The target was an antitoxin SocA-like Panacea domain-containing protein, or possibly one domain of it.

Target sequence: MLKAIDVANFFIYLLSDKEDEENDLTNMKLNKLTYYAQGQFLKTNGKPLFSEGIEAWIHGPVVPSVYCEFKENKNNPIKDFSGDFDISKYTDEEKEVMLDVALDKGRYSASTLRDMTHKPGGPWAQRYNGNLHVAIPNELIREYFCKHDVLEPLELDLSDCEVIGHRDNDGYLVLPKEYDY

Starting nanobody, numbered sequentially along the chain rather than by an antibody scheme: QVQLQESGGGLVQAGGSLRLSCATSTHILSTYDMAWFRQAPGKEREFVAVLLPKNGITDYANSVKNRFTISRDNAKNTVYLQMNSLKPEDTAVYYCAANTKPVLYFYLNEGPNWGQGTQVTVSS

Co-folded model of the target and the binder:
């Protein structure tokens, strides 16, 4: 079983843009991707991907250890791993889930991912308590991911065009990049 | 501009070895991540191996793990693919690729800078 920081490091490996100003992998985005990886792994493998719990914060699900590790980045893109990165640590099943999440959810901005996690009836919405960072139980997350198609495959051919946006289940246009106020 | 030239392909019997080279026209190994891909006749191009030169991280497709090794020589601006225990299903045109975009794109067969390719043929 991984630590949550191992999952975050794998997303940094997959999604960090070295020298390009288009890198949008922020602390908030990284936390949402880590949440989606846990939920998807619970669905596909019946067990947690990482050992830490997930909490309901004002801007959606958060893994506190991942948040704390990268809070000094503020809203800046994350380019460097936390500690050492060792690709051999990950099983093929773990890599497959994180690749699927990166492909499907990695195309969205942090604010878009946050809004997706706020959907009524979702794990965050059921637990959010305004004043407390309450736990979102893994079983609640697993049940939601099993009952809903949380991951959608990319339908556009990336070789011919840039993916600009996508409509969510409620019909709202989801743009690739947002900043919070 | 990045230019890539593959060499070292040829005909080899099953169980044999080959070493492919990817010569670059510039000092790209300090900035670019590097990969090898292959395309068999009638099939889609597939990921083989990736090297992140900055920290030495490598990864491989499952079909070639423990048989192929990606490496580099910075002094010669060259990336290598050592291919051991070759099988007939390794027969393909092998391409070198370079990218500064996220590594995810190599896993998706997305390389913005491709070489011309070098043919590897493994006879049974």

All structures and outcomes below were predicted by computer, and none was measured at the bench.

The first design, Ile57→Val + Tyr107→Glu, was predicted to bind much more weakly than the starting nanobody, which was the initial baseline. Ile57 in CDR2 had rested against the target's Phe81 and Phe85. Tyr107 in CDR3 had hydrogen-bonded to the target's Tyr13 and lain against Tyr13, Leu14 and Leu99. The variant could not be placed reliably on the target, so its contacts were unknown. Shortening one hydrophobic side chain and putting a charge beside leucines could each have contributed.

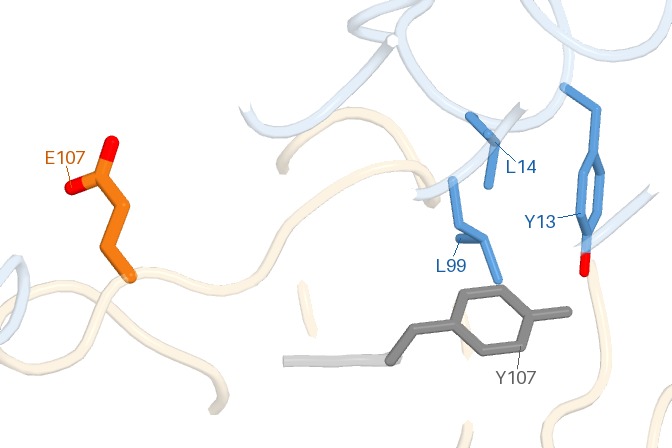
Tyr107→Glu laid onto the baseline pose near the target's Tyr13, Leu14 and Leu99, with the old side chain in gray, the new one in orange and target residues in blue. These views use one predicted model apiece and draw its polar contacts as dashes; the text follows the consensus of the predictions, so the two can differ.

Leu52→Ser + Val103→Ser + Leu104→Tyr gave a large predicted loss. Leu52 in CDR2 and Val103 in CDR3 had both touched the target's Tyr13, while Leu104 had nestled against its Leu14 and Ala102. The backbones of Val103 and Leu104 had also hydrogen-bonded to that of the target's Leu14. No dependable binding arrangement emerged for the variant. The serines probably left the aromatic ring poorly covered, and tyrosine may have been too bulky for the leucine's place.

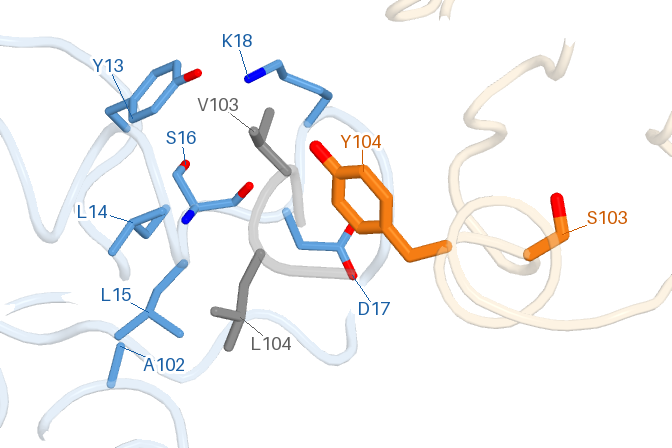
Leu104→Tyr and Val103→Ser laid onto the baseline pose, with the target's Tyr13 to Lys18 and Ala102.

With Asp33→Ile + Lys101→Ile + Leu108→Asn, the modelled interaction got far weaker. Asp33 in CDR1 had formed a salt bridge with the target's Lys18, and Lys101 in CDR3 another with its Glu22. Leu108, also in CDR3, had leaned on the target's Leu103. The position of the variant was too uncertain to assign contacts. The edits put nonpolar side chains opposite charges and a polar one opposite a leucine, a plausible mismatch whose parts could not be weighed separately.

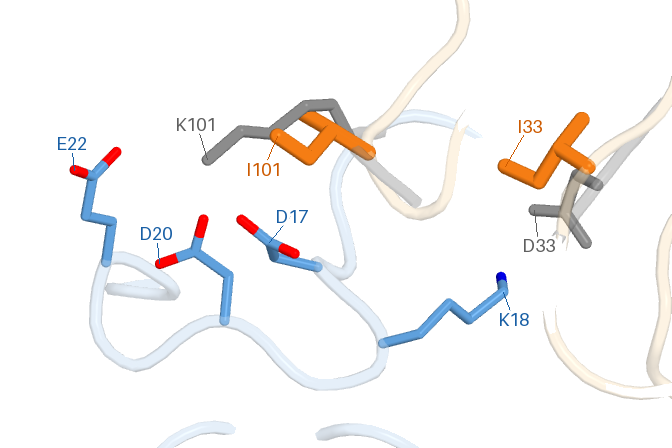
Lys101→Ile and Asp33→Ile laid onto the baseline pose, beside the target's Asp17, Lys18, Asp20 and Glu22.

Ile28→Thr + Ser30→Asp + Asp33→Asn, all in CDR1, was predicted to bind more tightly and became the baseline. Positions 28 and 30 had no consistent contact with the target before or after. Position 33 gave up its salt bridge to the target's Lys18, and the asparagine only brushed Asp17. The binder shifted, bringing Val103 against the target's Leu14, while Tyr107 lost its hydrogen bond to Tyr13 and its packing with Tyr13 and Leu14. A neutral amide may have suited the acidic target loop better than a carboxylate, but the contacts did not clearly explain the gain, and no single edit could be credited.

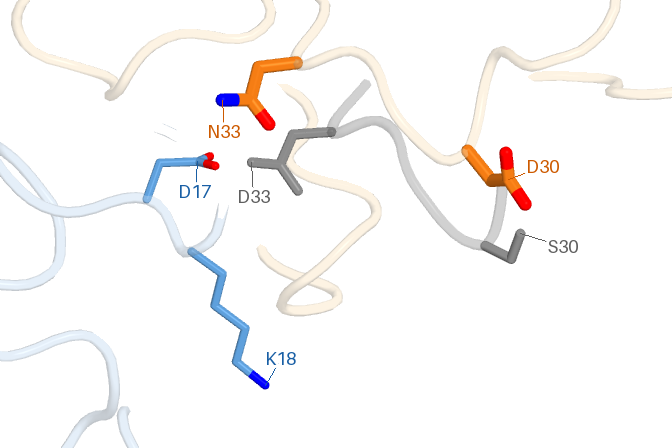
Asp33→Asn and Ser30→Asp, shown with the target's Asp17 and Lys18.

Asn33→Val + Leu52→Val came out far behind the new baseline in the prediction. Val33 lacked even the asparagine's light touch on the target's Asp17, although Val52 still reached Tyr13. The binder moved so that Leu108 settled on the target's Leu103, but Pro102 in CDR3 came away from Ser16 and Asp17. Losing a polar group at 33 or shortening residue 52 may have loosened the hold on that target loop.

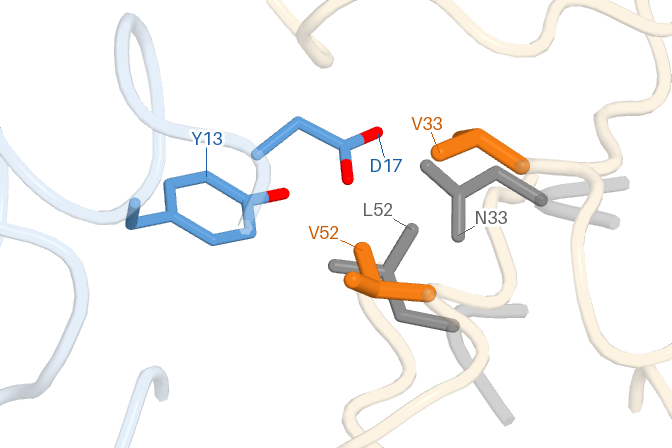
Leu52→Val and Asn33→Val, shown with the target's Tyr13 and Asp17.

The single CDR3 edit Tyr105→Trp was predicted to impair binding severely. Neither ring made lasting contact with the target, yet the pose changed. The binder's Tyr107 recovered its hydrogen bond to the target's Tyr13 and its packing with Tyr13 and Leu14, while Pro102 left the target's Ser16 and Val103 left Leu14. In this baseline, the larger ring seemed to unsettle its CDR3 neighbours without finding a partner of its own.

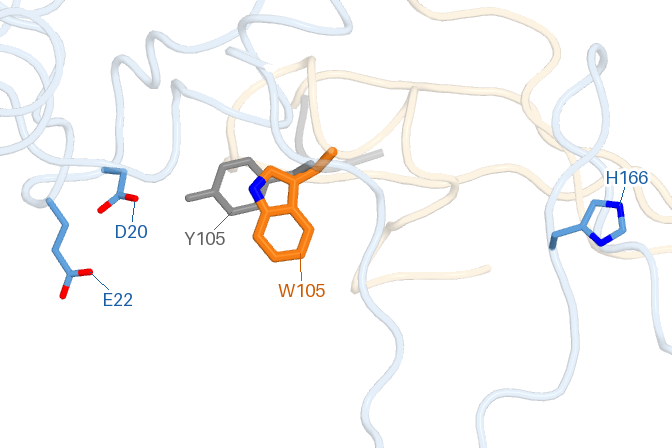
Tyr105→Trp, shown with the target's Asp20, Glu22 and His166.

Leu108→Arg led to a predicted loss. The leucine had only grazed the target's Leu103 in this baseline, and the arginine lay more fully against it. In the accompanying shift, the binder's Tyr107 gained contact with the target's Leu14 and Val103 lost it. Arginine can pack through its long aliphatic stem, but it found no salt bridge here, and an unpaired charge near a hydrophobic surface may have been costly.

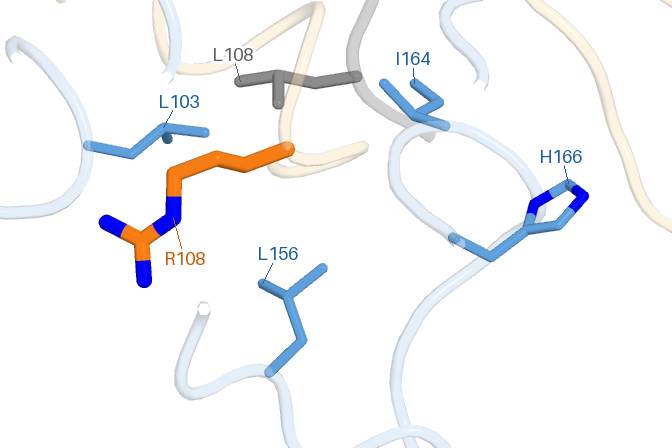
Leu108→Arg, shown with the target's Leu103, Leu156, Ile164 and His166.

Pro112→Val was predicted to improve binding and was carried into the baseline. Neither residue at this CDR3 position kept contact with the target, but the binder shifted and Leu108 came to rest on the target's Leu103. The effect was presumably indirect: proline restricts the backbone, and replacing it may have let the loop sit more comfortably.

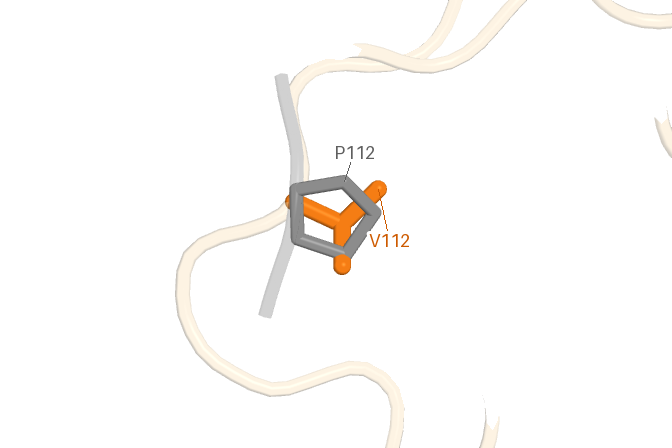
Pro112→Val, with no target residue near enough to be drawn.

For Thr100→Lys + Tyr105→Trp, both in CDR3, the modelled interaction got stronger, and this design became the baseline. Lys100 only skimmed the target's Asp17, as the threonine had. Trp105 now lay against the target's Leu15, where the tyrosine had made no regular contact, and Val103 gained a backbone hydrogen bond to Leu14. The same tryptophan had brought a large predicted loss earlier, so its effect appeared to depend on context. Lys100, Val112 or both may have positioned the loop so that the ring could reach the leucine. The lysine's charge might also have suited the acidic target loop, though it formed no salt bridge.

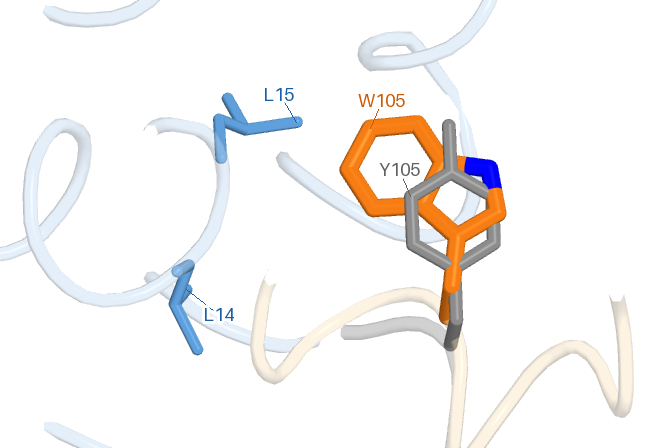
Tyr105→Trp, shown with the target's Leu14 and Leu15.

Pro102→Asp was predicted to bind far more weakly than that baseline. The CDR3 proline had fitted against the target's Leu15, Ser16, Asp17 and Asp20, and the variant had no trustworthy placement. Aspartate would have brought a negative charge close to the target's own aspartates while removing a ring that stiffened the binder's loop. Either could explain the result.

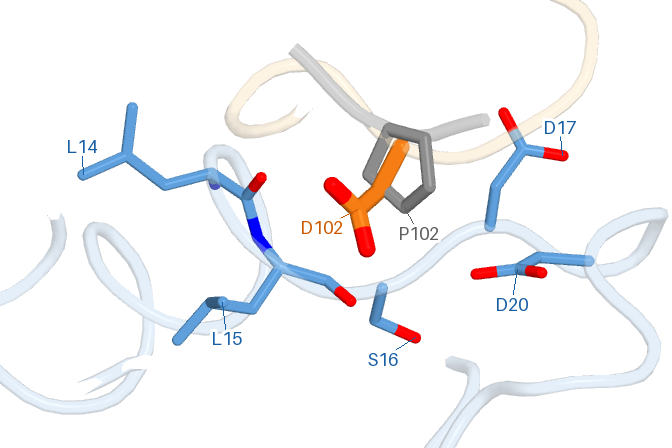
Pro102→Asp laid onto the baseline pose, with the target's Leu14, Leu15, Ser16, Asp17 and Asp20.

A large predicted loss followed Leu52→Ile + Lys100→Ile + Val103→Tyr. Leu52 had touched the target's Tyr13, and Lys100 had been at the fringe of Asp17. Val103 had sat against Tyr13 and Leu14, with its backbone hydrogen-bonded to Leu14. The prediction did not settle on a credible complex. Tyrosine may have crowded the place where the two backbones met, although the altered branching at 52 and the lost charge at 100 could also have mattered.

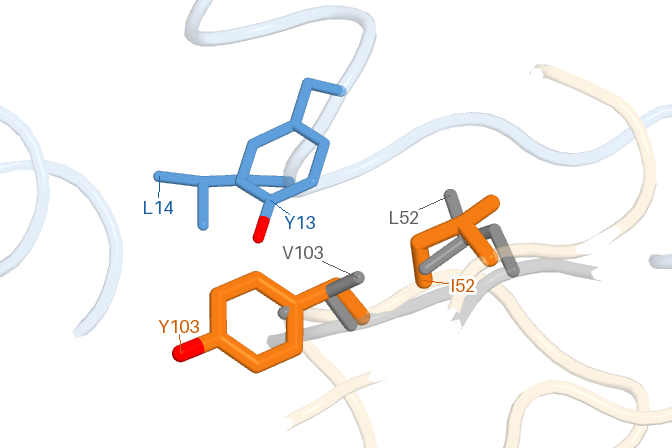
Val103→Tyr and Leu52→Ile laid onto the baseline pose, with the target's Tyr13 and Leu14.

Trp105→Ser + Val112→Leu fell well behind in the prediction. Serine did not keep the tryptophan's contact with the target's Leu15, and position 112 remained off the interface. Losing the broad ring was the simplest explanation, but position 112 had already shown that it could act from a distance, so the leucine could not be ruled out.

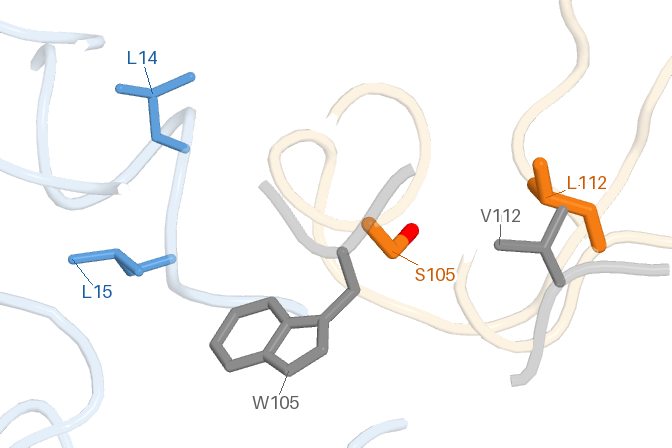
Trp105→Ser and Val112→Leu, shown with the target's Leu14 and Leu15.

Ile57→Ser + Glu110→Gln was predicted to impair binding greatly. In the baseline, Ile57 had sat among the target's Tyr13, Phe81 and Phe85, whereas serine made only a glancing contact with Phe85. Glu110 in CDR3 had formed a salt bridge with the target's Arg107, and the neutral glutamine held no contact. As the binder shifted, Lys54 in CDR2 lost its salt bridge to the target's Glu19, and Trp105 left Leu15. Both the emptied aromatic patch and the broken charge pairs were likely contributors.

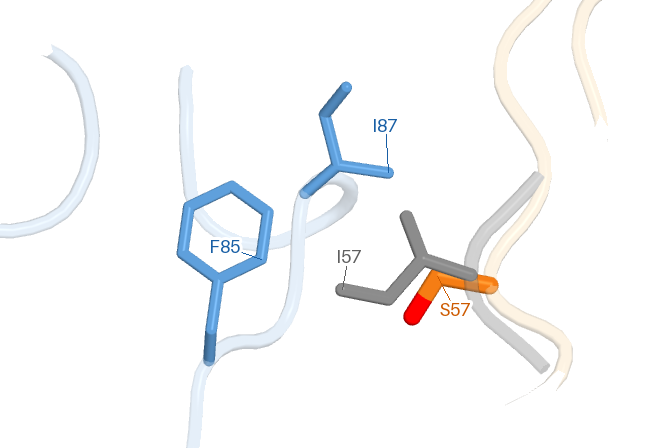
Ile57→Ser, with the baseline binder laid onto the new pose, beside the target's Phe85 and Ile87.

Pro102→Tyr + Trp105→Phe made the modelled interaction much weaker. Tyr102 kept the proline's contacts with the target's Leu15, Ser16, Asp17 and Asp20, and even added a hydrogen bond to Asp20. Phe105, however, did not hold on to Leu15. The pose moved, breaking the backbone hydrogen bond from Val103 to the target's Leu14 and the salt bridge from framework Lys65 to the target's Asp92. The new hydrogen bond apparently could not offset these wider losses, which either edit might have caused.

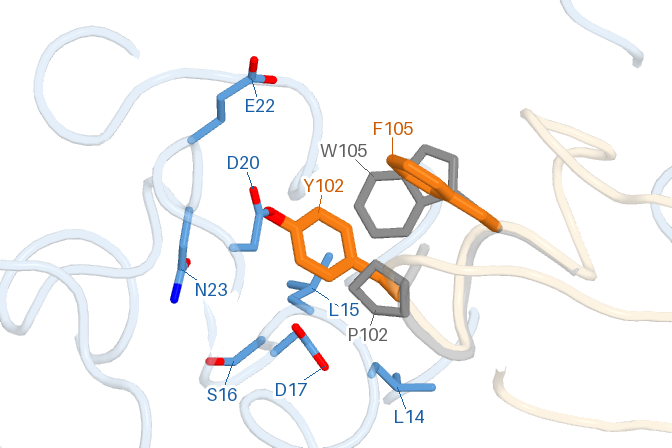
Pro102→Tyr and Trp105→Phe, with the baseline binder laid onto the new pose, beside the target's Leu14 to Asp17, Asp20, Glu22 and Asn23.

Asn55→Trp + Glu110→Trp came out far behind in the prediction. Trp55 in CDR2 pressed against the target's Phe81, which the asparagine had scarcely reached. Trp110 exchanged the salt bridge to the target's Arg107 for contact with Leu103. Meanwhile the binder shifted, and both Leu104 and Trp105 lost the target's Leu15. Each new ring found a hydrophobic partner, but seemingly at the expense of the central CDR3 fit.

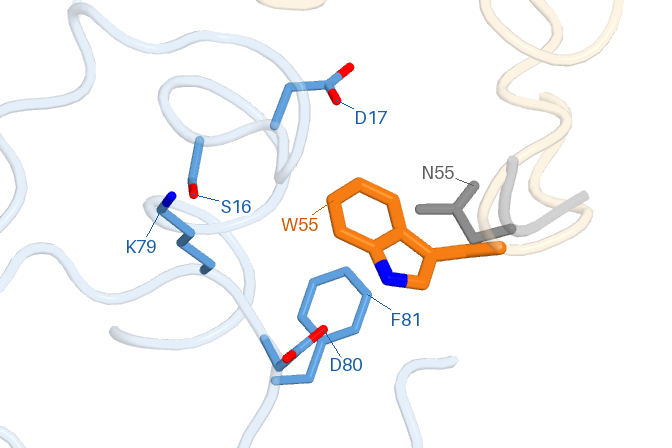
Asn55→Trp, with the baseline binder laid onto the new pose, beside the target's Ser16, Asp17, Lys79, Asp80 and Phe81.

The best design overall carried Ile28→Thr + Ser30→Asp + Asp33→Asn + Thr100→Lys + Tyr105→Trp + Pro112→Val. It was predicted to bind much more tightly than the starting nanobody, and its interface was modelled with confidence.

Final sequence: QVQLQESGGGLVQAGGSLRLSCATSTHTLDTYNMAWFRQAPGKEREFVAVLLPKNGITDYANSVKNRFTISRDNAKNTVYLQMNSLKPEDTAVYYCAANKKPVLWFYLNEGVNWGQGTQVTVSS

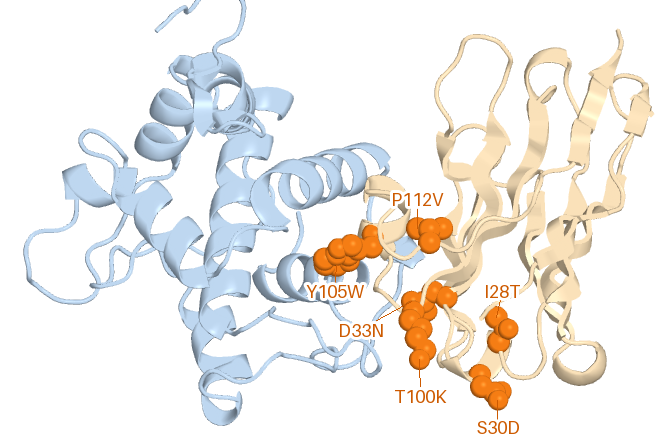
The whole final complex, with the target in pale blue, the binder in pale orange and the side chains that differ from the start as orange spheres.

The predictions favored a binder whose CDR3 lay closely along the target's helical Tyr13, Leu14 and Leu15. They kept a rigid proline at 102 and aliphatic side chains at 103 and 104, where Val103 and Leu104 made backbone hydrogen bonds to the target's Leu14. Tryptophan at 105 covered the target's Leu15, but was favored only in the design that also had Lys100 and Val112. The binder's Tyr107 and Leu108 extended the hydrophobic contact to the target's Leu99 and Leu103. In CDR2, Leu52 met the target's Tyr13, and Ile57 met Tyr13, Phe81 and Phe85.

Around this core, the predictions favored polar and complementary charged side chains. On the target's acidic loop, the binder's Asn33 hydrogen-bonded to Asp17 in the final model, Lys54 paired with Asp17 and Glu19, and Lys101 paired with Glu22. Elsewhere, the binder's Asp59 and Glu110 paired with the target's Lys95 and Arg107, respectively, while framework Asn62 and Lys65 engaged its Asp92.

The predictions disfavored an acidic residue at binder position 102 and arginine at 108. With less certainty, because the edits came in groups, they also disfavored shrinking the hydrophobic side chains at 52, 57 and 105, placing serine or tyrosine at 103, putting tyrosine at 104, and removing the charges at 101 and 110. Extra local contacts did not bring a predicted gain when CDR3 lost part of its hold on the target's Leu14 to Asp17.